# Antibody replacements at the interface with B9LUV3

The target is the protein with UniProt accession B9LUV3.

Target sequence: MVSLGLVVARFNDSVTEPMAEAAREAATDRDAVIVDEVSVPGAYDSPLAADRLARRDDVDAVAVVGAIVTGDTDHDHVIASATADKLTQVSLDRDTPVTFGVSGPGMSGAEARERIDKGADAAEAAIDLADELD

Starting antibody Fv, numbered sequentially along its heavy and light chains: VH: QVQLVQSGAEVKKPGASVKVSCKGSGYTFTRYWMHWVRQAPGQRLEWIGEIYPGDSDTYYNQKFKGRVTLTVDISASTAYMELSSLRSEDTAVYYCARGRWTYKTGSYMDVWGQGTLVTVSS VL: DVVMTQSPLSLPVTPGEPASISCRSSQSLLYSRGNTYLSWYLQKPGQSPQLLIYGISNTFSGVPDRFSGSGSGTDFTLKISRVEAEDVGVYYCMQGTHYPYTFGQGTKVEIK

Modelled complex:
Amino acid sequence: MVSLGLVVARFNDSVTEPMAEAAREAATDRDAVIVDEVSVPGAYDSPLAADRLARRDDVDAVAVVGAIVTGDTDHDHVIASATADKLTQVSLDRDTPVTFGVSGPGMSGAEARERIDKGADAAEAAIDLADELD
Amino acid sequence: QVQLVQSGAEVKKPGASVKVSCKGSGYTFTRYWMHWVRQAPGQRLEWIGEIYPGDSDTYYNQKFKGRVTLTVDISASTAYMELSSLRSEDTAVYYCARGRWTYKTGSYMDVWGQGTLVTVSS
Amino acid sequence: DVVMTQSPLSLPVTPGEPASISCRSSQSLLYSRGNTYLSWYLQKPGQSPQLLIYGISNTFSGVPDRFSGSGSGTDFTLKISRVEAEDVGVYYCMQGTHYPYTFGQGTKVEIK
């Protein structure tokens, strides 16, 4: 049974709260357990929370869900890339899977609900990595 | 007690605009979607759009092609729907409805306002 | 837009009889991982719509247990096991999987 840490960014919570729900349901469906959740203001704040969870002996993997809301497409891509880079560094430093389910940038209203499923994808990927690399 | 109370009936001429208000009480206004749905006389319900007051995330039915604007005033716990360039076929009862969205169940509208009749006539 | 087609459009019933309303969608309402976004509403004469069923089969709080929903994919059913006089009105299905959200034509249930 995989024990997960979950980091949830609160920015754009119309998206990130459903993403977190999707992640929790995916974990339950895979017989994994979320041992702790950490709420952070935005996706850019998630690497510190992920690091704290990944340090724990009772955490096998960390899933991060967040949103990058676009009003400035170049800036949003920079933030997303920087966040992903630092989360990858946490994963390597802690020898612990860290996955990143991010919504954005630049989606139409018709595409908005695809964002939610990325939360489930992140949890499933974290579980798969924990199982594969143990 | 969760309630949605809408502004009163309106009579408008073609080409005008209307702004309908919907005041929510008895719940945390910023944690639920607000939907707008209309019903022309004898017709089915028609979804106009939704807004999440917590972050102003907003989705519109493309049928209204930029004629509709959804807004909120958080301090007043009030949602607004403005429909411009009115036509006679816009005559309908306009409802606000509080909505939930969950990954398991999708969107559903659990509390509805009393409706606001908007009549568009020459 | 996803077209929702209800059958029948008019349903005269005798009190105490069962009733069944069909709702079909022009596209699958499956969102992801088995989740399907279909809800049912009742609009009683002169009233606003009220929620009956959400997520195909979940009965909303305060709705009598004689109401049940079922279905999958494109085919959905609302059942009333024993129609009461208070159940008259127009029943609408609504899909929430595809923007824009769309309603069926309505099924008018009335006492004959």

All structures and binding outcomes here are computed predictions, not measurements.

## CDR-L3, CDR-H2 and CDR-L1

Light Gly96, in CDR-L3, has no lasting contact with the target. What does light Gly96→Ser do?

Prediction: Predicted binding is essentially unchanged, so the starting antibody remains the incumbent, the best design so far. Ser96 also finds no stable partner, although some CDR-H3 contacts shift.

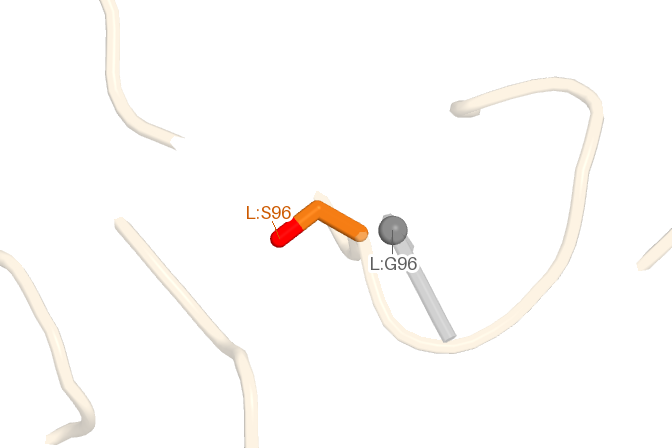
Light Gly96→Ser, old side chain gray and new orange, with no target residue (blue in other close-ups) near enough to draw. Here and below, any dashes link polar atoms that lie close in one sampled model; the description keeps to bonds found in a majority of the models.

Heavy Gly54, in CDR-H2, only grazes target Asp13. How does heavy Gly54→Ser fare?

Prediction: It is computed to be neutral and is not kept. Ser54 hydrogen bonds to Asp13, perhaps merely replacing bonds to water.

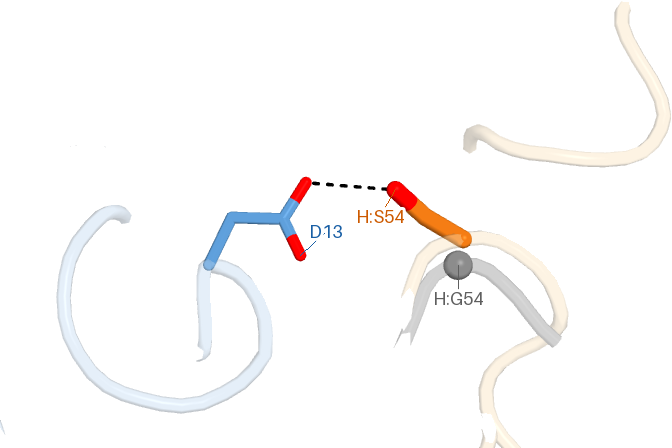
Heavy Gly54→Ser beside target Asp13.

Heavy Asp57, in CDR-H2, hydrogen bonds to target Ser14, while light Asn35, in CDR-L1, has no regular partner. What follows from heavy Asp57→Glu + light Asn35→Lys?

Prediction: The pair is expected to enhance affinity, and this design becomes the incumbent. The longer Glu57 hydrogen bonds to target Asn12 and forms a salt bridge with target Arg115, while Lys35 bridges to target Glu25. Charge pairing is the likely reason, but neither replacement can be credited alone.

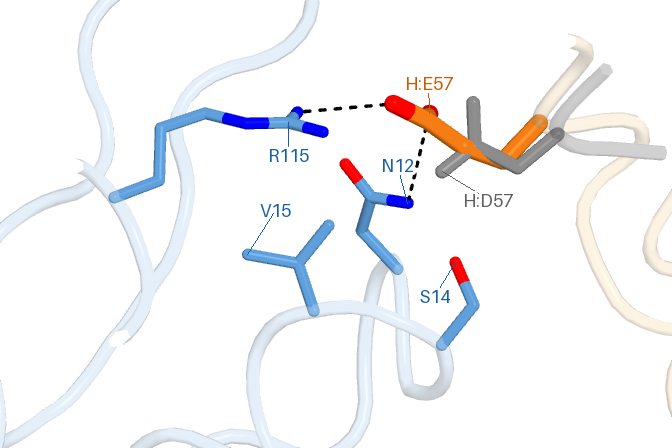
Heavy Asp57→Glu with target Asn12, Ser14, Val15 and Arg115.

## Loops of both chains across the target's helices

Heavy Glu57 engages target Asn12 and Arg115. Heavy Tyr103, in CDR-H3, lies against target Glu21, Ala22, Glu25 and Ile116 and hydrogen bonds to Asp117. Light Tyr31 contacts target Arg113 and Asp117, light Arg33 pairs with target Asp117, Asp121 and Glu124, and light Tyr99 hydrogen bonds to Arg113. What happens with heavy Glu57→Tyr + heavy Tyr103→Met + light Tyr31→Asn + light Arg33→Lys + light Tyr99→Thr?

Prediction: This design is predicted to bind far more weakly and is dropped. It cannot be placed reliably on the target, so its contacts are unknown. Losing the existing tyrosine rings and altering charge pairs plausibly undermines the interface, but no single cause is isolated.

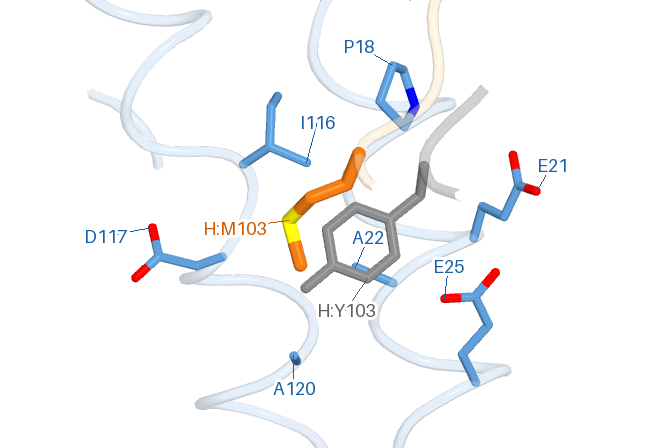
Heavy Tyr103→Met among target residues including Glu21, Ala22, Glu25, Ile116 and Asp117.

Heavy Arg31, in CDR-H1, brushes target Asp13, while light Gly96 and Thr97 make no persistent contact. What comes of heavy Arg31→Lys + light Gly96→Ser + light Thr97→Ile?

Prediction: Affinity is expected to stay about the same, and the incumbent stands. Lys31 forms a salt bridge with Asp13, without evident net benefit, while Ser96 and Ile97 remain unengaged.

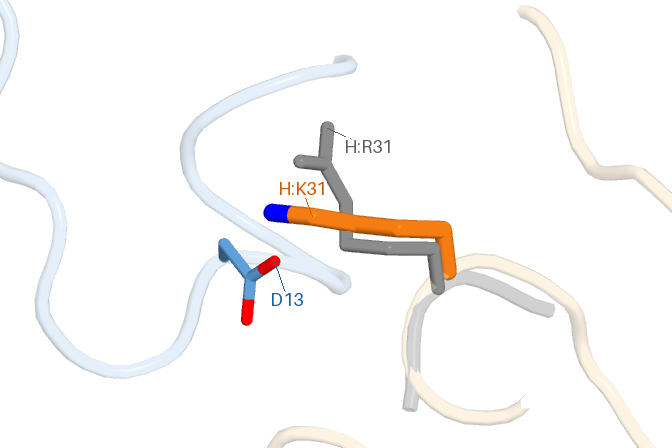
Heavy Arg31→Lys beside target Asp13.

Heavy Arg31 still brushes target Asp13, heavy Glu57 holds target Asn12 and Arg115, and light Tyr31 rests on and hydrogen bonds to target Arg113 and Asp117. Heavy Ser107, in CDR-H3, and light Gly96 lack stable partners. What is the effect of heavy Arg31→Lys + heavy Glu57→Asn + heavy Ser107→Asp + light Tyr31→Trp + light Gly96→Ser?

Prediction: Predicted binding is slightly improved, and all five replacements enter the incumbent. Lys31 pairs with Asp13, Asn57 hydrogen bonds to target Ser14, Trp31 lies against Arg113, and the Ser96 backbone bonds to that arginine. Asp107 stays unengaged. A broad indole may suit arginine's flat charged group, but the contributions cannot be separated, and the salt bridges to Arg115 and from light Arg33 to Asp117 are lost.

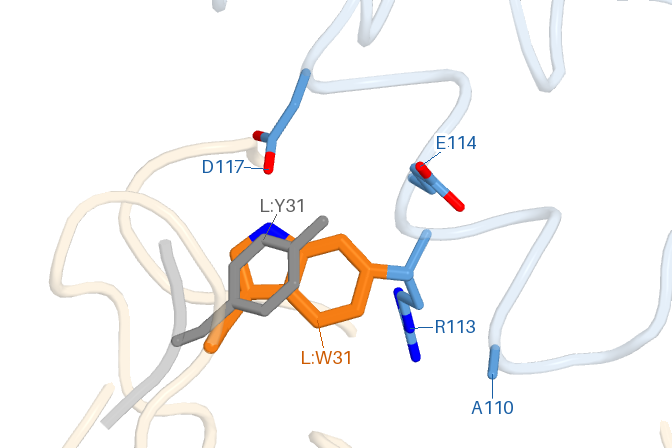
Light Tyr31→Trp with target Ala110, Arg113, Glu114 and Asp117.

## CDR-H3 and the light-chain loops

Light Ser32, in CDR-L1, hydrogen bonds to target Asp117. How does light Ser32→His compare?

Prediction: It is predicted to bind about as tightly and is set aside. His32 rests against Asp117, so packing may compensate for the lost hydrogen bond.

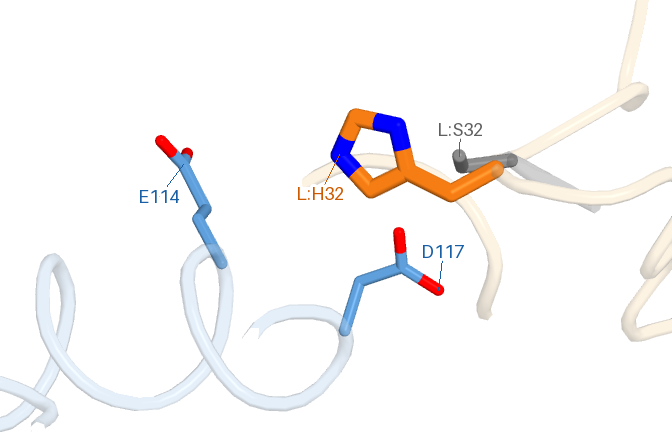
Light Ser32→His near target Glu114 and Asp117.

Heavy Arg100, in CDR-H3, has no consistent target contact, and light Thr97 only skims target Arg113. What does heavy Arg100→Tyr + light Thr97→Lys do?

Prediction: The pair is predicted to impair binding and is discarded. Tyr100 stays unengaged, while Lys97 presses against Arg113 and hydrogen bonds to it through the backbone. Light Tyr99 loses its packing there, and heavy Tyr52 loses target Asp13. Crowding a positive side chain against arginine may be costly, though neither replacement is tested alone.

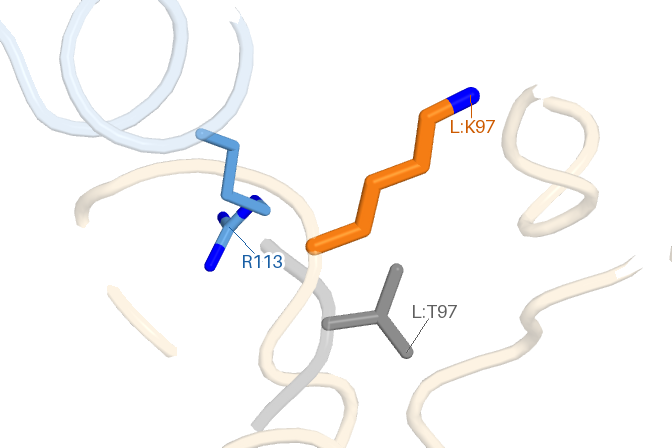
Light Thr97→Lys beside target Arg113.

Heavy Thr102 scarcely reaches target Glu21, and heavy Arg100 remains without a target partner. What about heavy Arg100→Tyr + heavy Thr102→Lys?

Prediction: This design is computed to be neutral, leaving the incumbent in place. Lys102 forms a salt bridge with Glu21, and Tyr100 again makes no lasting contact. That casts suspicion on light Lys97 in the previous design, unless the new bridge masks a cost of Tyr100.

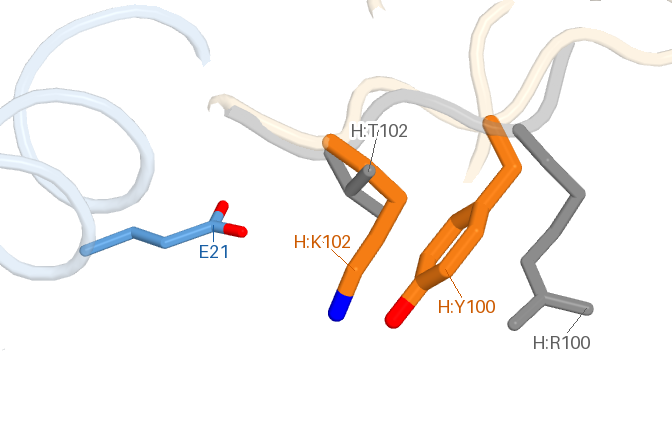
Heavy Arg100→Tyr + heavy Thr102→Lys with target Glu21.

The light Ser96 backbone hydrogen bonds to target Arg113, whereas heavy Arg100 and light Ser39, in CDR-L1, have no firm target contact. How does heavy Arg100→Lys + light Ser39→Asn + light Ser96→His fare?

Prediction: The combination is computed to be slightly favorable and becomes the incumbent. His96 keeps the backbone bond, Lys100 and Asn39 remain unengaged, and light Tyr101 loses its hydrogen bond to Arg113. These contacts do not explain the gain.

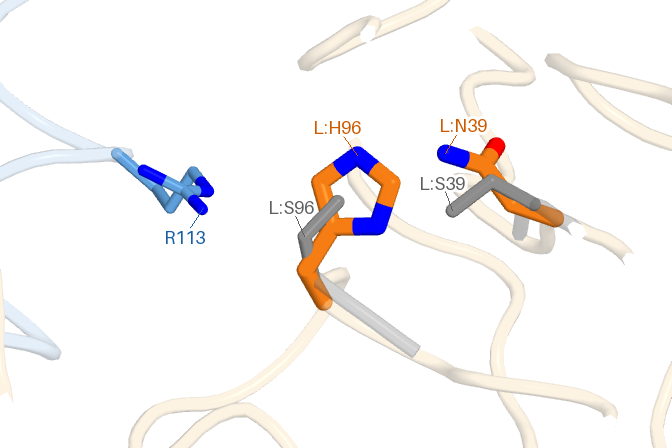
Light Ser39→Asn + light Ser96→His with target Arg113.

Heavy Lys104, in CDR-H3, now makes only glancing contact with target Glu21 and Glu25. What follows from heavy Lys104→Arg?

Prediction: Predicted binding is about unchanged, so Lys104 stays. Arg104 forms a salt bridge with Glu25, which may add little because light Lys35 already pairs with that carboxylate.

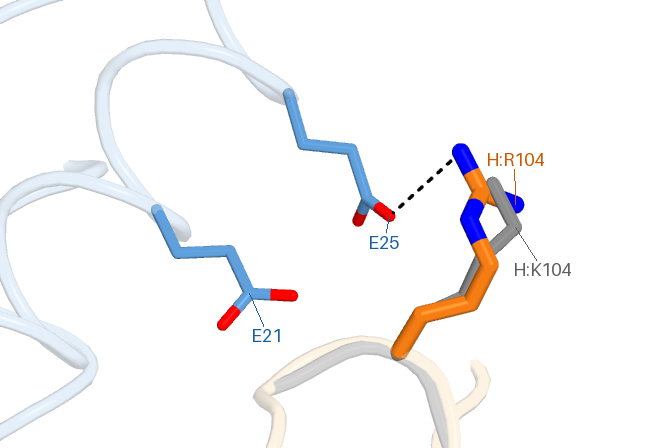
Heavy Lys104→Arg near target Glu21 and Glu25.

Light Ser32 retains its hydrogen bond to target Asp117. What is the effect of light Ser32→Ile?

Prediction: It is expected to leave affinity much the same and is not adopted. Ile32 sits against Asp117, and light Arg33 regains its salt bridge there. As with histidine, other contacts seem to cover for the missing hydroxyl.

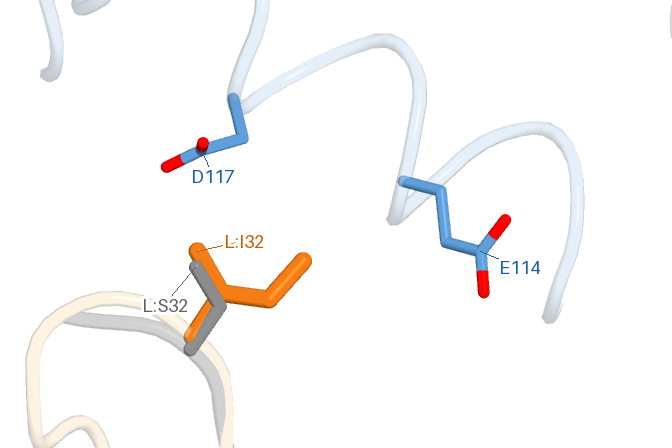
Light Ser32→Ile near target Glu114 and Asp117.

Heavy Lys104 grazes target Glu21 and Glu25, and the light His96 backbone bonds to target Arg113. What happens with heavy Lys104→Arg + light His96→Tyr?

Prediction: The pair is expected to reduce affinity, so the incumbent holds. Arg104 bridges to Glu25 and Tyr96 keeps the backbone bond. Light Tyr101 returns to Arg113, but heavy Tyr52 loses target Asp13 and heavy Tyr103 its packing against Glu21. Since Arg104 alone is neutral, Tyr96 is the likely cause, perhaps because its larger ring displaces neighboring loops.

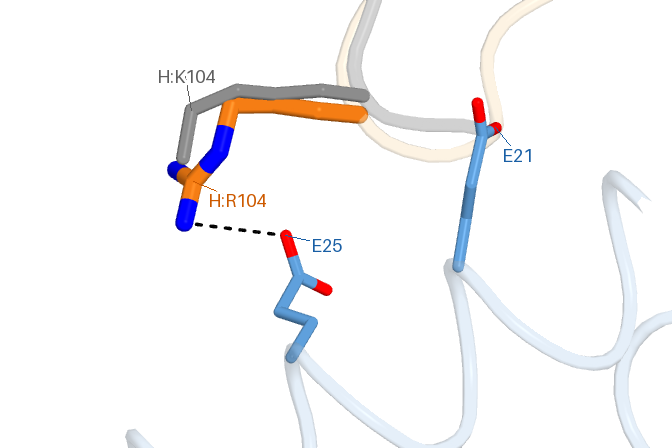
Heavy Lys104→Arg with target Glu21 and Glu25.

## The Asp13 and Glu25 patches of the target

Heavy Tyr52, in CDR-H2, lies against target Asp13 and Ser14 and hydrogen bonds to Asp13, while heavy Lys104 skims target Glu21 and Glu25. How does heavy Tyr52→His + heavy Lys104→Arg compare?

Prediction: It is predicted to bind about as tightly and is not kept. His52 still rests on Ser14, and Arg104 only grazes Glu25. Heavy positions 31 and 52 both lose their bonds to Asp13, while target Asp117 loses its bond to heavy Tyr103 and regains light Arg33. Lost Asp13 contacts alone therefore probably do not explain the earlier predicted declines.

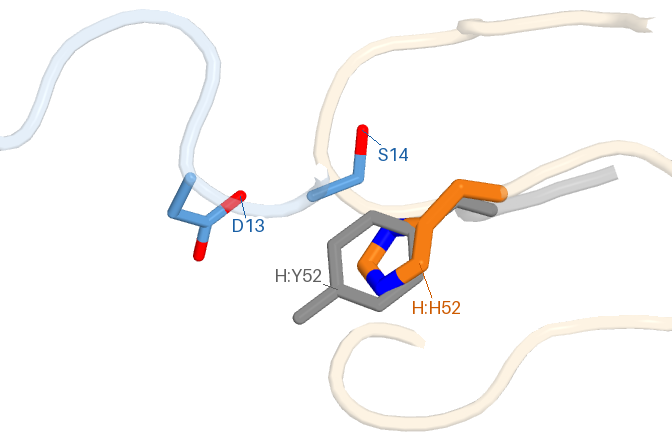
Heavy Tyr52→His beside target Asp13 and Ser14.

## The whole interface

The best design is predicted to bind far more tightly than the starting antibody. It carries heavy Arg31→Lys + Asp57→Asn + Arg100→Lys + Ser107→Asp, and light Tyr31→Trp + Asn35→Lys + Ser39→Asn + Gly96→His.

Its sequence: VH: QVQLVQSGAEVKKPGASVKVSCKGSGYTFTKYWMHWVRQAPGQRLEWIGEIYPGDSNTYYNQKFKGRVTLTVDISASTAYMELSSLRSEDTAVYYCARGKWTYKTGDYMDVWGQGTLVTVSS VL: DVVMTQSPLSLPVTPGEPASISCRSSQSLLWSRGKTYLNWYLQKPGQSPQLLIYGISNTFSGVPDRFSGSGSGTDFTLKISRVEAEDVGVYYCMQHTHYPYTFGQGTKVEIK

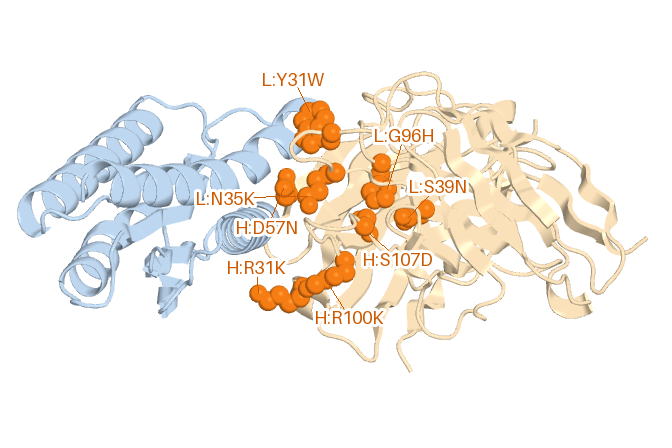
The final complex, target pale blue and antibody pale orange, with side chains that differ from the start as orange spheres.

The predictions favor aromatic side chains across the target's helices. Heavy Trp101, light Trp31 and light Tyr99 surround target Arg113, while heavy Tyr103 spans target Glu21, Ala22, Glu25 and Ile116. Target Ser14 is held by the rings of heavy Trp33 and Tyr52 and by short polar side chains at heavy Asp55 and Asn57.

Around this core, the favored designs meet acidic residues with positive ones: light Lys35 at target Glu25, light Arg33 at target Asp121 and Glu124, and heavy Lys31 at target Asp13. Every predicted gain comes from grouped replacements, so individual contributions remain uncertain. Designs with extra salt bridges from heavy positions 102 or 104 show no computed advantage, and light position 32 accepts serine, histidine or isoleucine.

The predictions argue against replacing several core aromatics and charged partners at once, against tyrosine at light position 96 and, more tentatively, against lysine at light position 97 beside target Arg113.